Nanobody variants against an alphaproteobacterial acylphosphatase

How does a nanobody grip a surface where small, nonpolar residues lie among long, charged ones? Covering nonpolar atoms is favorable, but stripping water from a charge costs energy unless a partner takes its place. This mostly helix-and-loop site on an acylphosphatase from Alphaproteobacteria poses that problem. Every structure and outcome here is predicted, and none rests on a binding measurement.

The target sequence: MSETRRVFRITVRGRVQGVGFRAFVAREAGRLALAGWARNCDDGAVEIVAAGPQGALQALVEAARRGPPAGRVDDLRAEETNEAALVERRGDLEF

The starting nanobody: QWQLVESGGGLVQAGGSLRLSCTASGFTLSSYVMGWYRQTAGNEREWVAFIAIDGYTIYADSVKGRFTISRDNAKNTVYLQMNSLKPEDTAVYYCAAYRAGSDDVSWGQGTPVTVSS

Predicted structure:
């Protein structure tokens, strides 16, 4: 019995731009077989939209909270959204 | 028809070990992300471990250092070795498979594990 995939929007704040954060997220998401993208926001945040099984999405949230070695995550907000978020905007780094 | 079939569950004392198996039929599991989830009554299934197509393994914090996921592609089987078991590990364990970008997660029927104190 199969389940429909879920879509998360994850917003990460802190020292998260210019530290390899998007590349780190794309690598983790690829290993988890998630589809989506990451982008740098004008306000300094990184926004991630990812789709896949809920467990894989939760694993991505755990990885994003750790972040790459050069970064520092001060705040992370994860919210469930829908397929429209994947296509409304083109991210800087797709996966 | 393709299936995932779990086996190896049972009753074990705290501190003990158990090895779960999940055999795929009707498809080749090496093209999928394989994983284990577990579920207690009244709760959602929670992820336990994933093994990526390239063999990279990912574990939930609650099981790191105690559980090991592995895959034998020749036998079309994924395993979960569970060591240092605790009563809170008691659950029905489910094997799962999915492809990149898929809308579908394929599930096994589940194998119950009970860890007595």
């Amino acid at each position: 019995m199969s389940e429909t995939r879920r879509v998360f929007r994850i917003t990460v704040r802190g020292r998260v731009q210019g530290v390899g954060f998007r590349a780190f997220v794309a690598r983790e998401a690829g290993r988890l077989a998630l589809a989506g993208w990451a982008r740098n926001c004008d306000d300094g945040a990184v926004e991630i939209v990812a789709a896949g099984p809920q467990g894989a999405l939760q694993a991505l949230v755990e990885a994003a909270r750790r972040g790459p070695p050069a970064g520092r995550v001060d705040d992370l907000r994860a919210e469930e959204t829908n397929e429209a978020a994947l296509v409304e905007r083109r991210g800087d780094l797709e996966f | 028809q393709w299936q995932l079939v779990e086996s190896g569950g049972g009753l074990v004392q705290a501190g003990g070990s158990l090895r779960l198996s999940c055999t795929a039929s009707g498809f080749t599991l090496s093209s999928y992300v394989m994983g284990w989830y577990r579920q207690t009554a009244g709760n959602e299934r929670e992820w336990v471990a994933f093994i990526a197509i390239d063999g990279y393994t990912i574990y939930a914090d609650s099981v790191k250092g105690r559980f090991t996921i592995s895959r034998d592609n020749a036998k079309n089987t994924v395993y979960l070795q569970m060591n240092s078991l605790k009563p809170e590990d008691t659950a029905v364990y489910y094997c799962a498979a999915y492809r990149a970008g898929s809308d579908d997660v394929s599930w096994g029927q589940g194998t119950p594990v009970t860890v007595s104190s």

Numbering runs sequentially along each chain and follows no antibody scheme. Each round alters the running best, initially the starting nanobody.

What does tryptophan in place of Asp54, in the binder's CDR2 loop, do? It is expected to hurt greatly. The aspartate only grazes the target's Arg31, yet with tryptophan no reliable binding arrangement emerges. A bulky neutral ring may be a poor substitute for an acid near that positive charge.

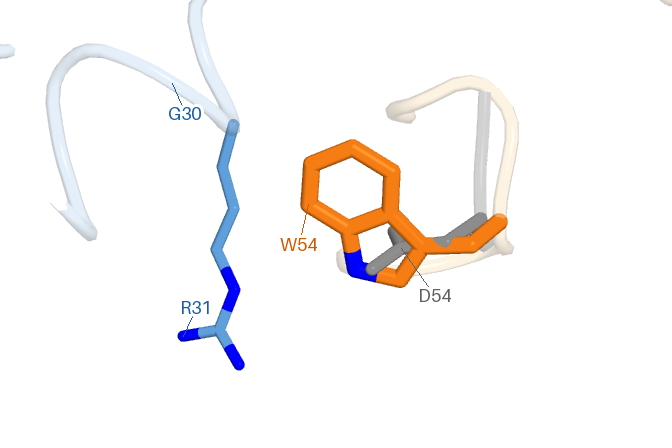
Tryptophan (orange) in place of Asp54 (gray), overlaid on the earlier pose, with target Gly30 and Arg31 in blue. The close-ups each come from a single predicted structure, whose polar contacts are dashed; the text counts only contacts that most of the models share.

How does lysine in place of Tyr98, in CDR3, fare? The variant is a far poorer predicted binder. Tyrosine hydrogen-bonds to the backbone of target Leu32 and rests against Leu32, Ala33 and Pro53. With lysine the nanobody cannot be placed with confidence, perhaps because a flexible, charged chain cannot cover this nonpolar patch as a ring does.

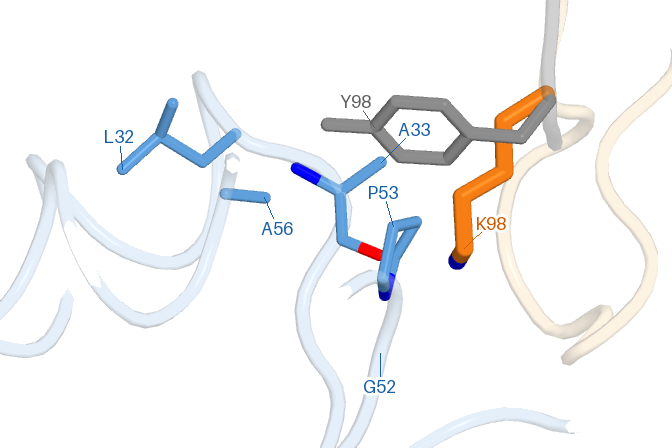
Lysine in place of Tyr98, overlaid on the earlier pose, near target Leu32, Ala33 and Pro53.

What about isoleucine in place of Val105, further along CDR3? This is expected to help greatly, and the variant becomes the running best. Both side chains touch target Pro53, while the binder's Asp103 loses its salt bridge to target Arg5. The extra carbon may fit more snugly against the proline, though the contacts alone do not explain so large a gain.

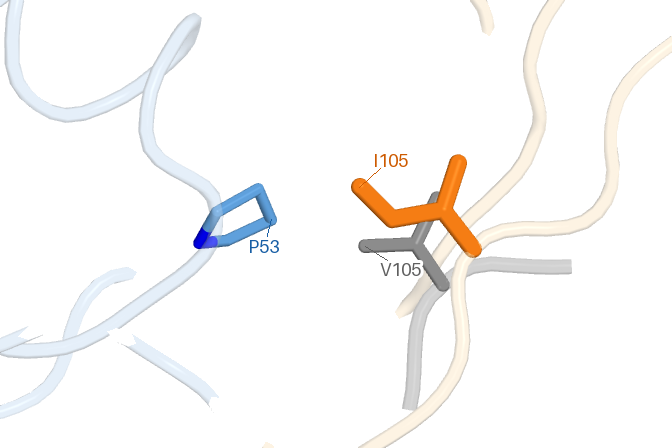
Isoleucine in place of Val105, beside target Pro53.

What follows from isoleucine in place of Phe50, in CDR2? A much poorer predicted binder results. The phenyl ring spans target Leu32, Gly55, Ala56 and Ala59, and the variant has no dependable pose. These mostly small residues probably leave a shallow surface that suits a broad, flat partner.

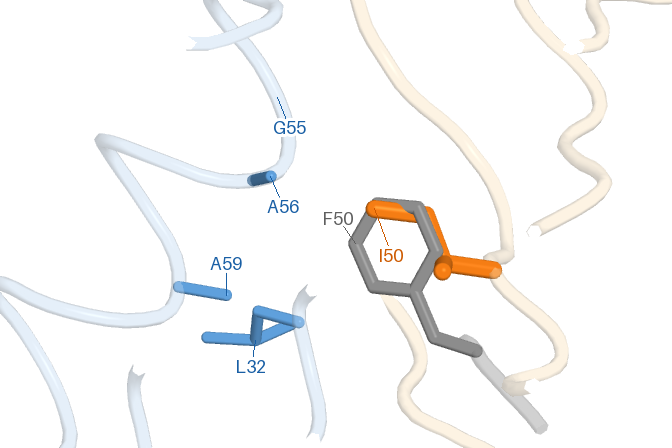
Isoleucine in place of Phe50, with target Leu32, Gly55, Ala56 and Ala59.

And valine in place of Phe50? It too is expected to hurt badly. The ring's contacts give way to an uncertain placement. Valine is smaller still than isoleucine, and together they suggest that nonpolar character alone is insufficient here.

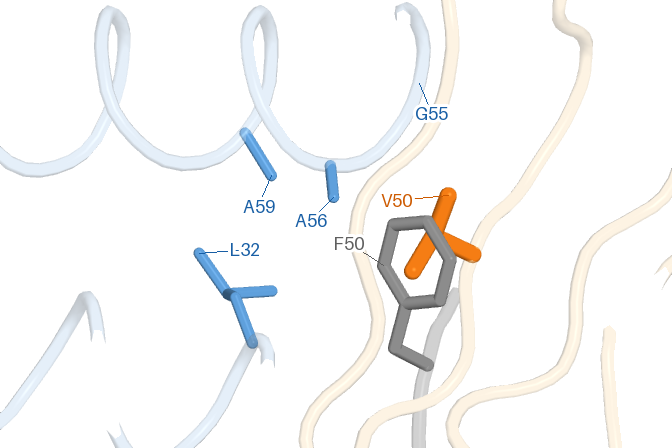
Valine in place of Phe50, with target Leu32, Gly55, Ala56 and Ala59.

What happens with glutamate in place of Tyr98, in CDR3? Predicted binding suffers greatly, and no trustworthy pose remains. Like lysine, glutamate would bring a charge to target Leu32, Ala33 and Pro53. Neither sign of charge appears to substitute for the ring and its hydrogen bond.

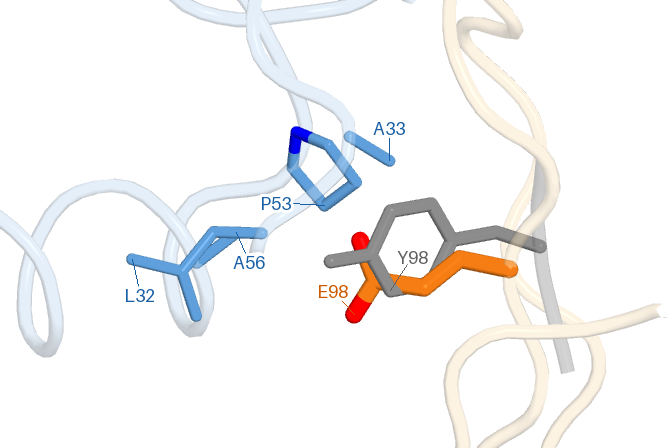
Glutamate in place of Tyr98, near target Leu32, Ala33, Pro53 and Ala56.

What is the effect of glutamine in place of Ala52, in CDR2? It makes a far poorer predicted binder. Alanine's methyl group lies against target Arg31, whereas glutamine yields no convincing complex. There may be too little room for a larger side chain.

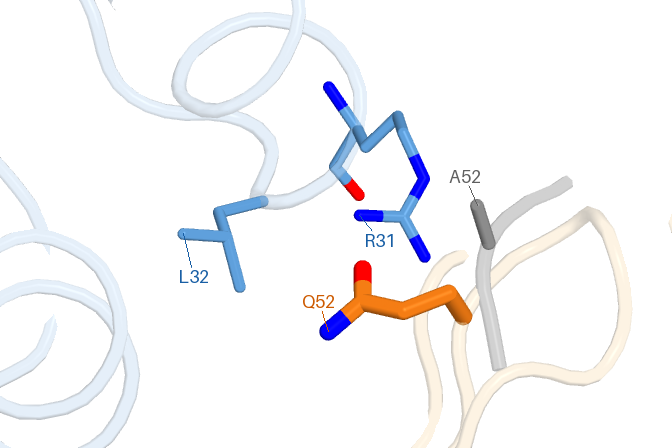
Glutamine in place of Ala52, near target Arg31 and Leu32.

How does methionine in place of Ala100, in CDR3, compare? It is probably a poorer predicted binder, so alanine stays. Methionine keeps the contact with target Ala33 and also reaches Leu34. That added contact does not explain the likely decline.

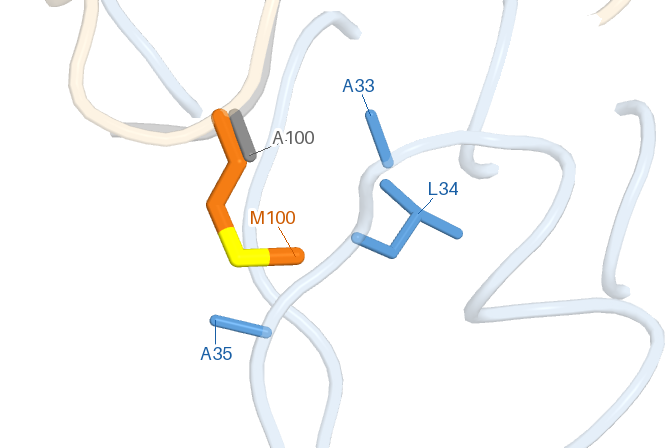
Methionine in place of Ala100, beside target Ala33, Leu34 and Ala35.

What does alanine in place of Val33, in CDR1, bring? The replacement is expected to hurt severely. Valine only brushes target Arg31, Leu32 and Ala33, yet shortening it leaves the pose in doubt. Such light contacts hardly account for this; valine may instead support neighboring binder side chains.

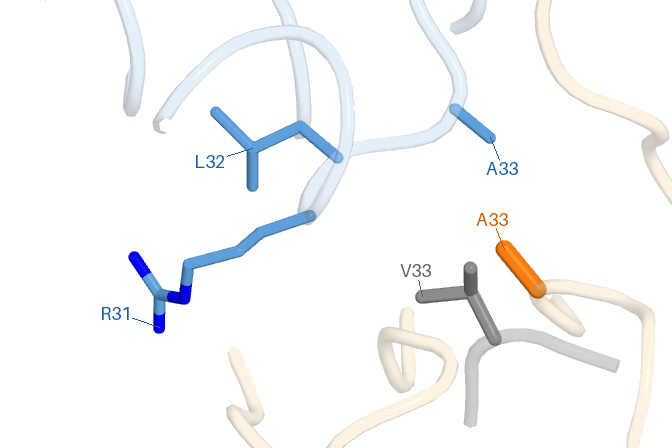
Alanine in place of the binder's Val33, near target Arg31, Leu32 and Ala33.

What of tyrosine in place of Val33 together with isoleucine in place of Tyr98? The pair gives a much poorer predicted binder. No reliable complex remains once the ring bonded to target Leu32 is removed and a bulky one is added in CDR1. Either replacement could be responsible.

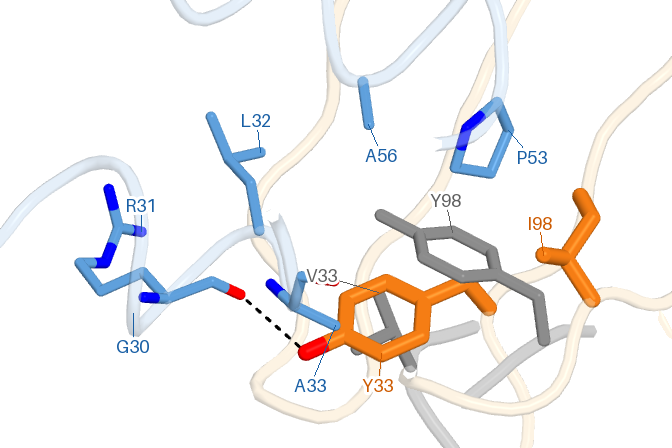
Tyrosine in place of Val33 and isoleucine in place of Tyr98, near target Arg31, Leu32, Ala33 and Pro53.

How do serine in place of Phe50 and tyrosine in place of Ala52 fare together? They are expected to hurt greatly. Serine gives up the broad cover over target Leu32, Gly55, Ala56 and Ala59, while tyrosine may crowd Arg31. The placement becomes uncertain, and the two effects cannot be separated.

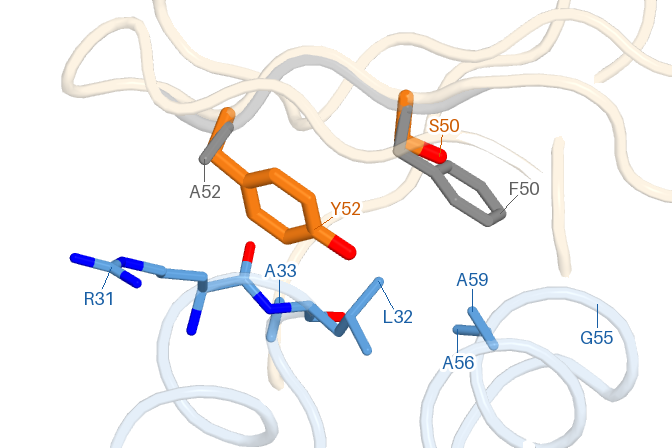
Serine in place of Phe50 and tyrosine in place of Ala52, overlaid on the earlier pose, near target Arg31, Leu32, Gly55 and Ala56.

What comes of valine in place of Tyr59, in CDR2, with lysine in place of Ala100, in CDR3? This is a better predicted binder, and both replacements join the running best. Neither residue at position 59 steadily touches the target. Lysine lies against target Ala33 and adds Ala35, while the framework's Asp61 gains contact with target Glu62. Lysine may cover the alanines while leaving its charge in water, but the similarly long methionine probably hurt, and neither replacement can be credited alone.

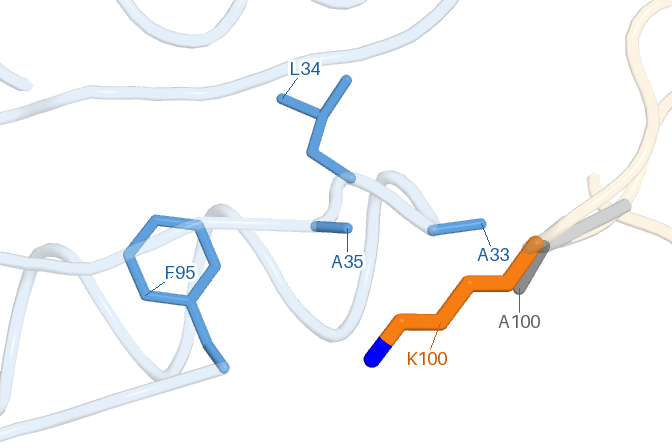
Lysine in place of Ala100, with target Ala33, Leu34, Ala35 and Phe95.

And tryptophan in place of Ile58, in CDR2? It is expected to help and is carried forward. Isoleucine touches target Leu32; tryptophan keeps that contact, reaches Arg31 and hydrogen-bonds to Glu28. The binder's Tyr56 now also touches and hydrogen-bonds to Glu28. The indole plausibly suits this helix by offering both a wide face and an NH donor for the acid.

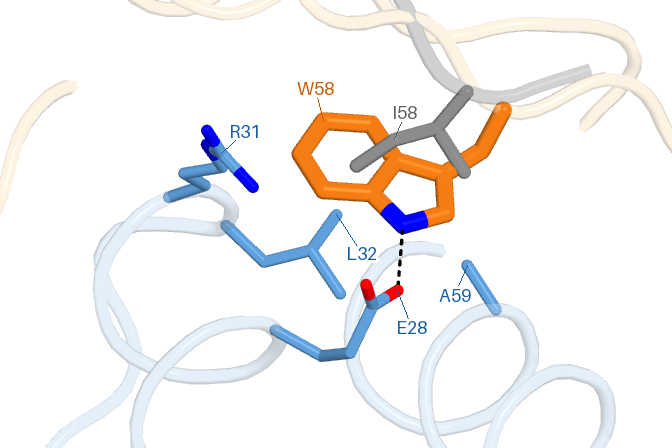
Tryptophan in place of Ile58, with target Glu28, Arg31, Leu32 and Ala59.

What follows from isoleucine in place of Tyr56 and valine in place of Trp58, both in CDR2? A far poorer predicted binder results. Isoleucine still meets target Arg31 and valine touches Ala59, but both hydrogen bonds to Glu28 vanish. The binder's Trp47, Phe50 and Ala52 also lose contacts, while its Asp103 gains a backbone hydrogen bond with target Arg5 but nears the like-charged Glu83. The two rings together may hold the wider interface in position.

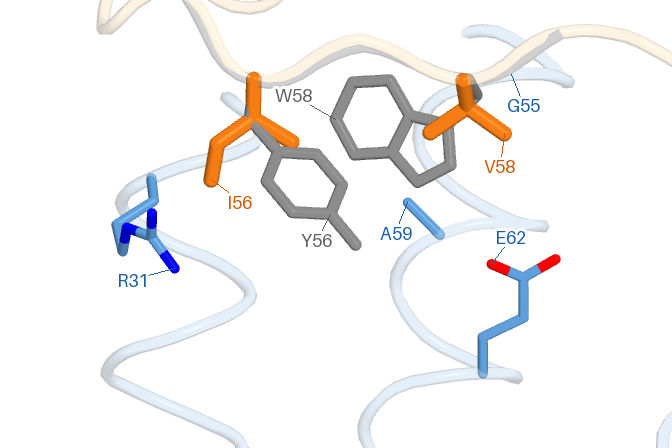
Isoleucine in place of Tyr56 and valine in place of Trp58, with the earlier binder overlaid on the new pose, near target Arg31, Gly55, Ala59 and Glu62.

What about glycine in place of Tyr56 with methionine in place of Tyr98? The combination is expected to hurt badly. Glycine loses target Glu28 and scarcely reaches Arg31, although the binder's Trp58 now leans on Glu28. Methionine retains only target Pro53. Each replacement removes a ring and a hydrogen bond, so both may contribute.

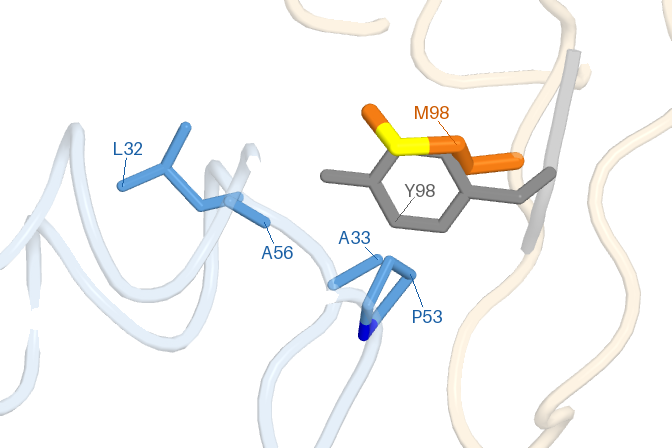
Methionine in place of Tyr98, near target Leu32, Ala33, Pro53 and Ala56.

How do glutamate in place of Asp54, in CDR2, and glutamine in place of Asp104, in CDR3, compare? Predicted binding is essentially unchanged, and the running best stays. Asp54 by now forms a salt bridge with target Arg31, which glutamate preserves. Glutamine gives up Asp104's hydrogen bond and contact with target Ser2, suggesting that these matter little, unless the two replacements offset each other.

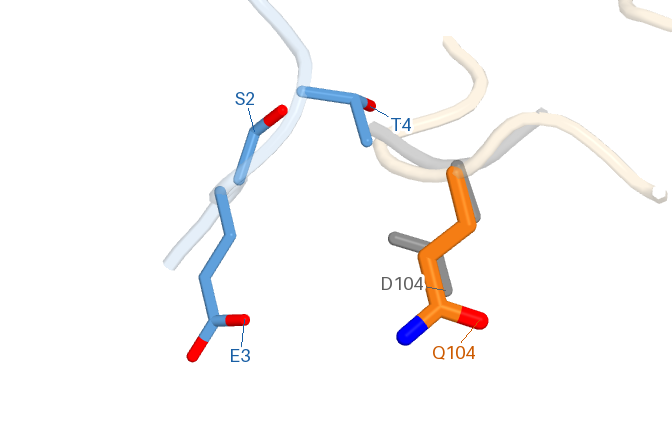
Glutamine in place of Asp104, near target Ser2, Glu3 and Thr4.

Which design ranks highest overall? It carries Trp58, Val59, Lys100 and Ile105, and is a far better predicted binder than the starting nanobody.

Its sequence: QWQLVESGGGLVQAGGSLRLSCTASGFTLSSYVMGWYRQTAGNEREWVAFIAIDGYTWVADSVKGRFTISRDNAKNTVYLQMNSLKPEDTAVYYCAAYRKGSDDISWGQGTPVTVSS

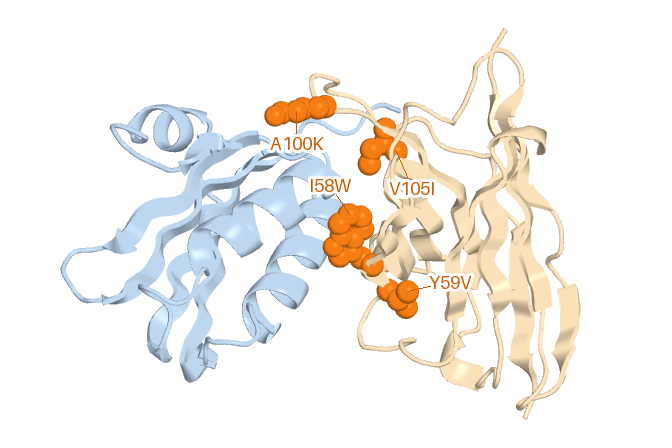
The final complex, with the target pale blue, the binder pale orange and side chains that differ from the start as orange spheres.

What does this target want from a binder? The predictions favor aromatic rings over its nonpolar center: Phe50 across target Leu32, Gly55, Ala56 and Ala59, flanked by the framework's Tyr37 and Trp47, and Tyr98 bonded to the Leu32 backbone. At target Glu28 and Arg31, they favor hydrogen-bonding rings at binder positions 56 and 58, a small residue at 52 and an acid at 54. Isoleucine is preferred to valine at 105, against target Pro53, and Val59 and Lys100 are favored as a pair.

The predictions argue against trading the rings for aliphatic or charged side chains, adding much bulk at 52 or 54, and shrinking the binder's Val33.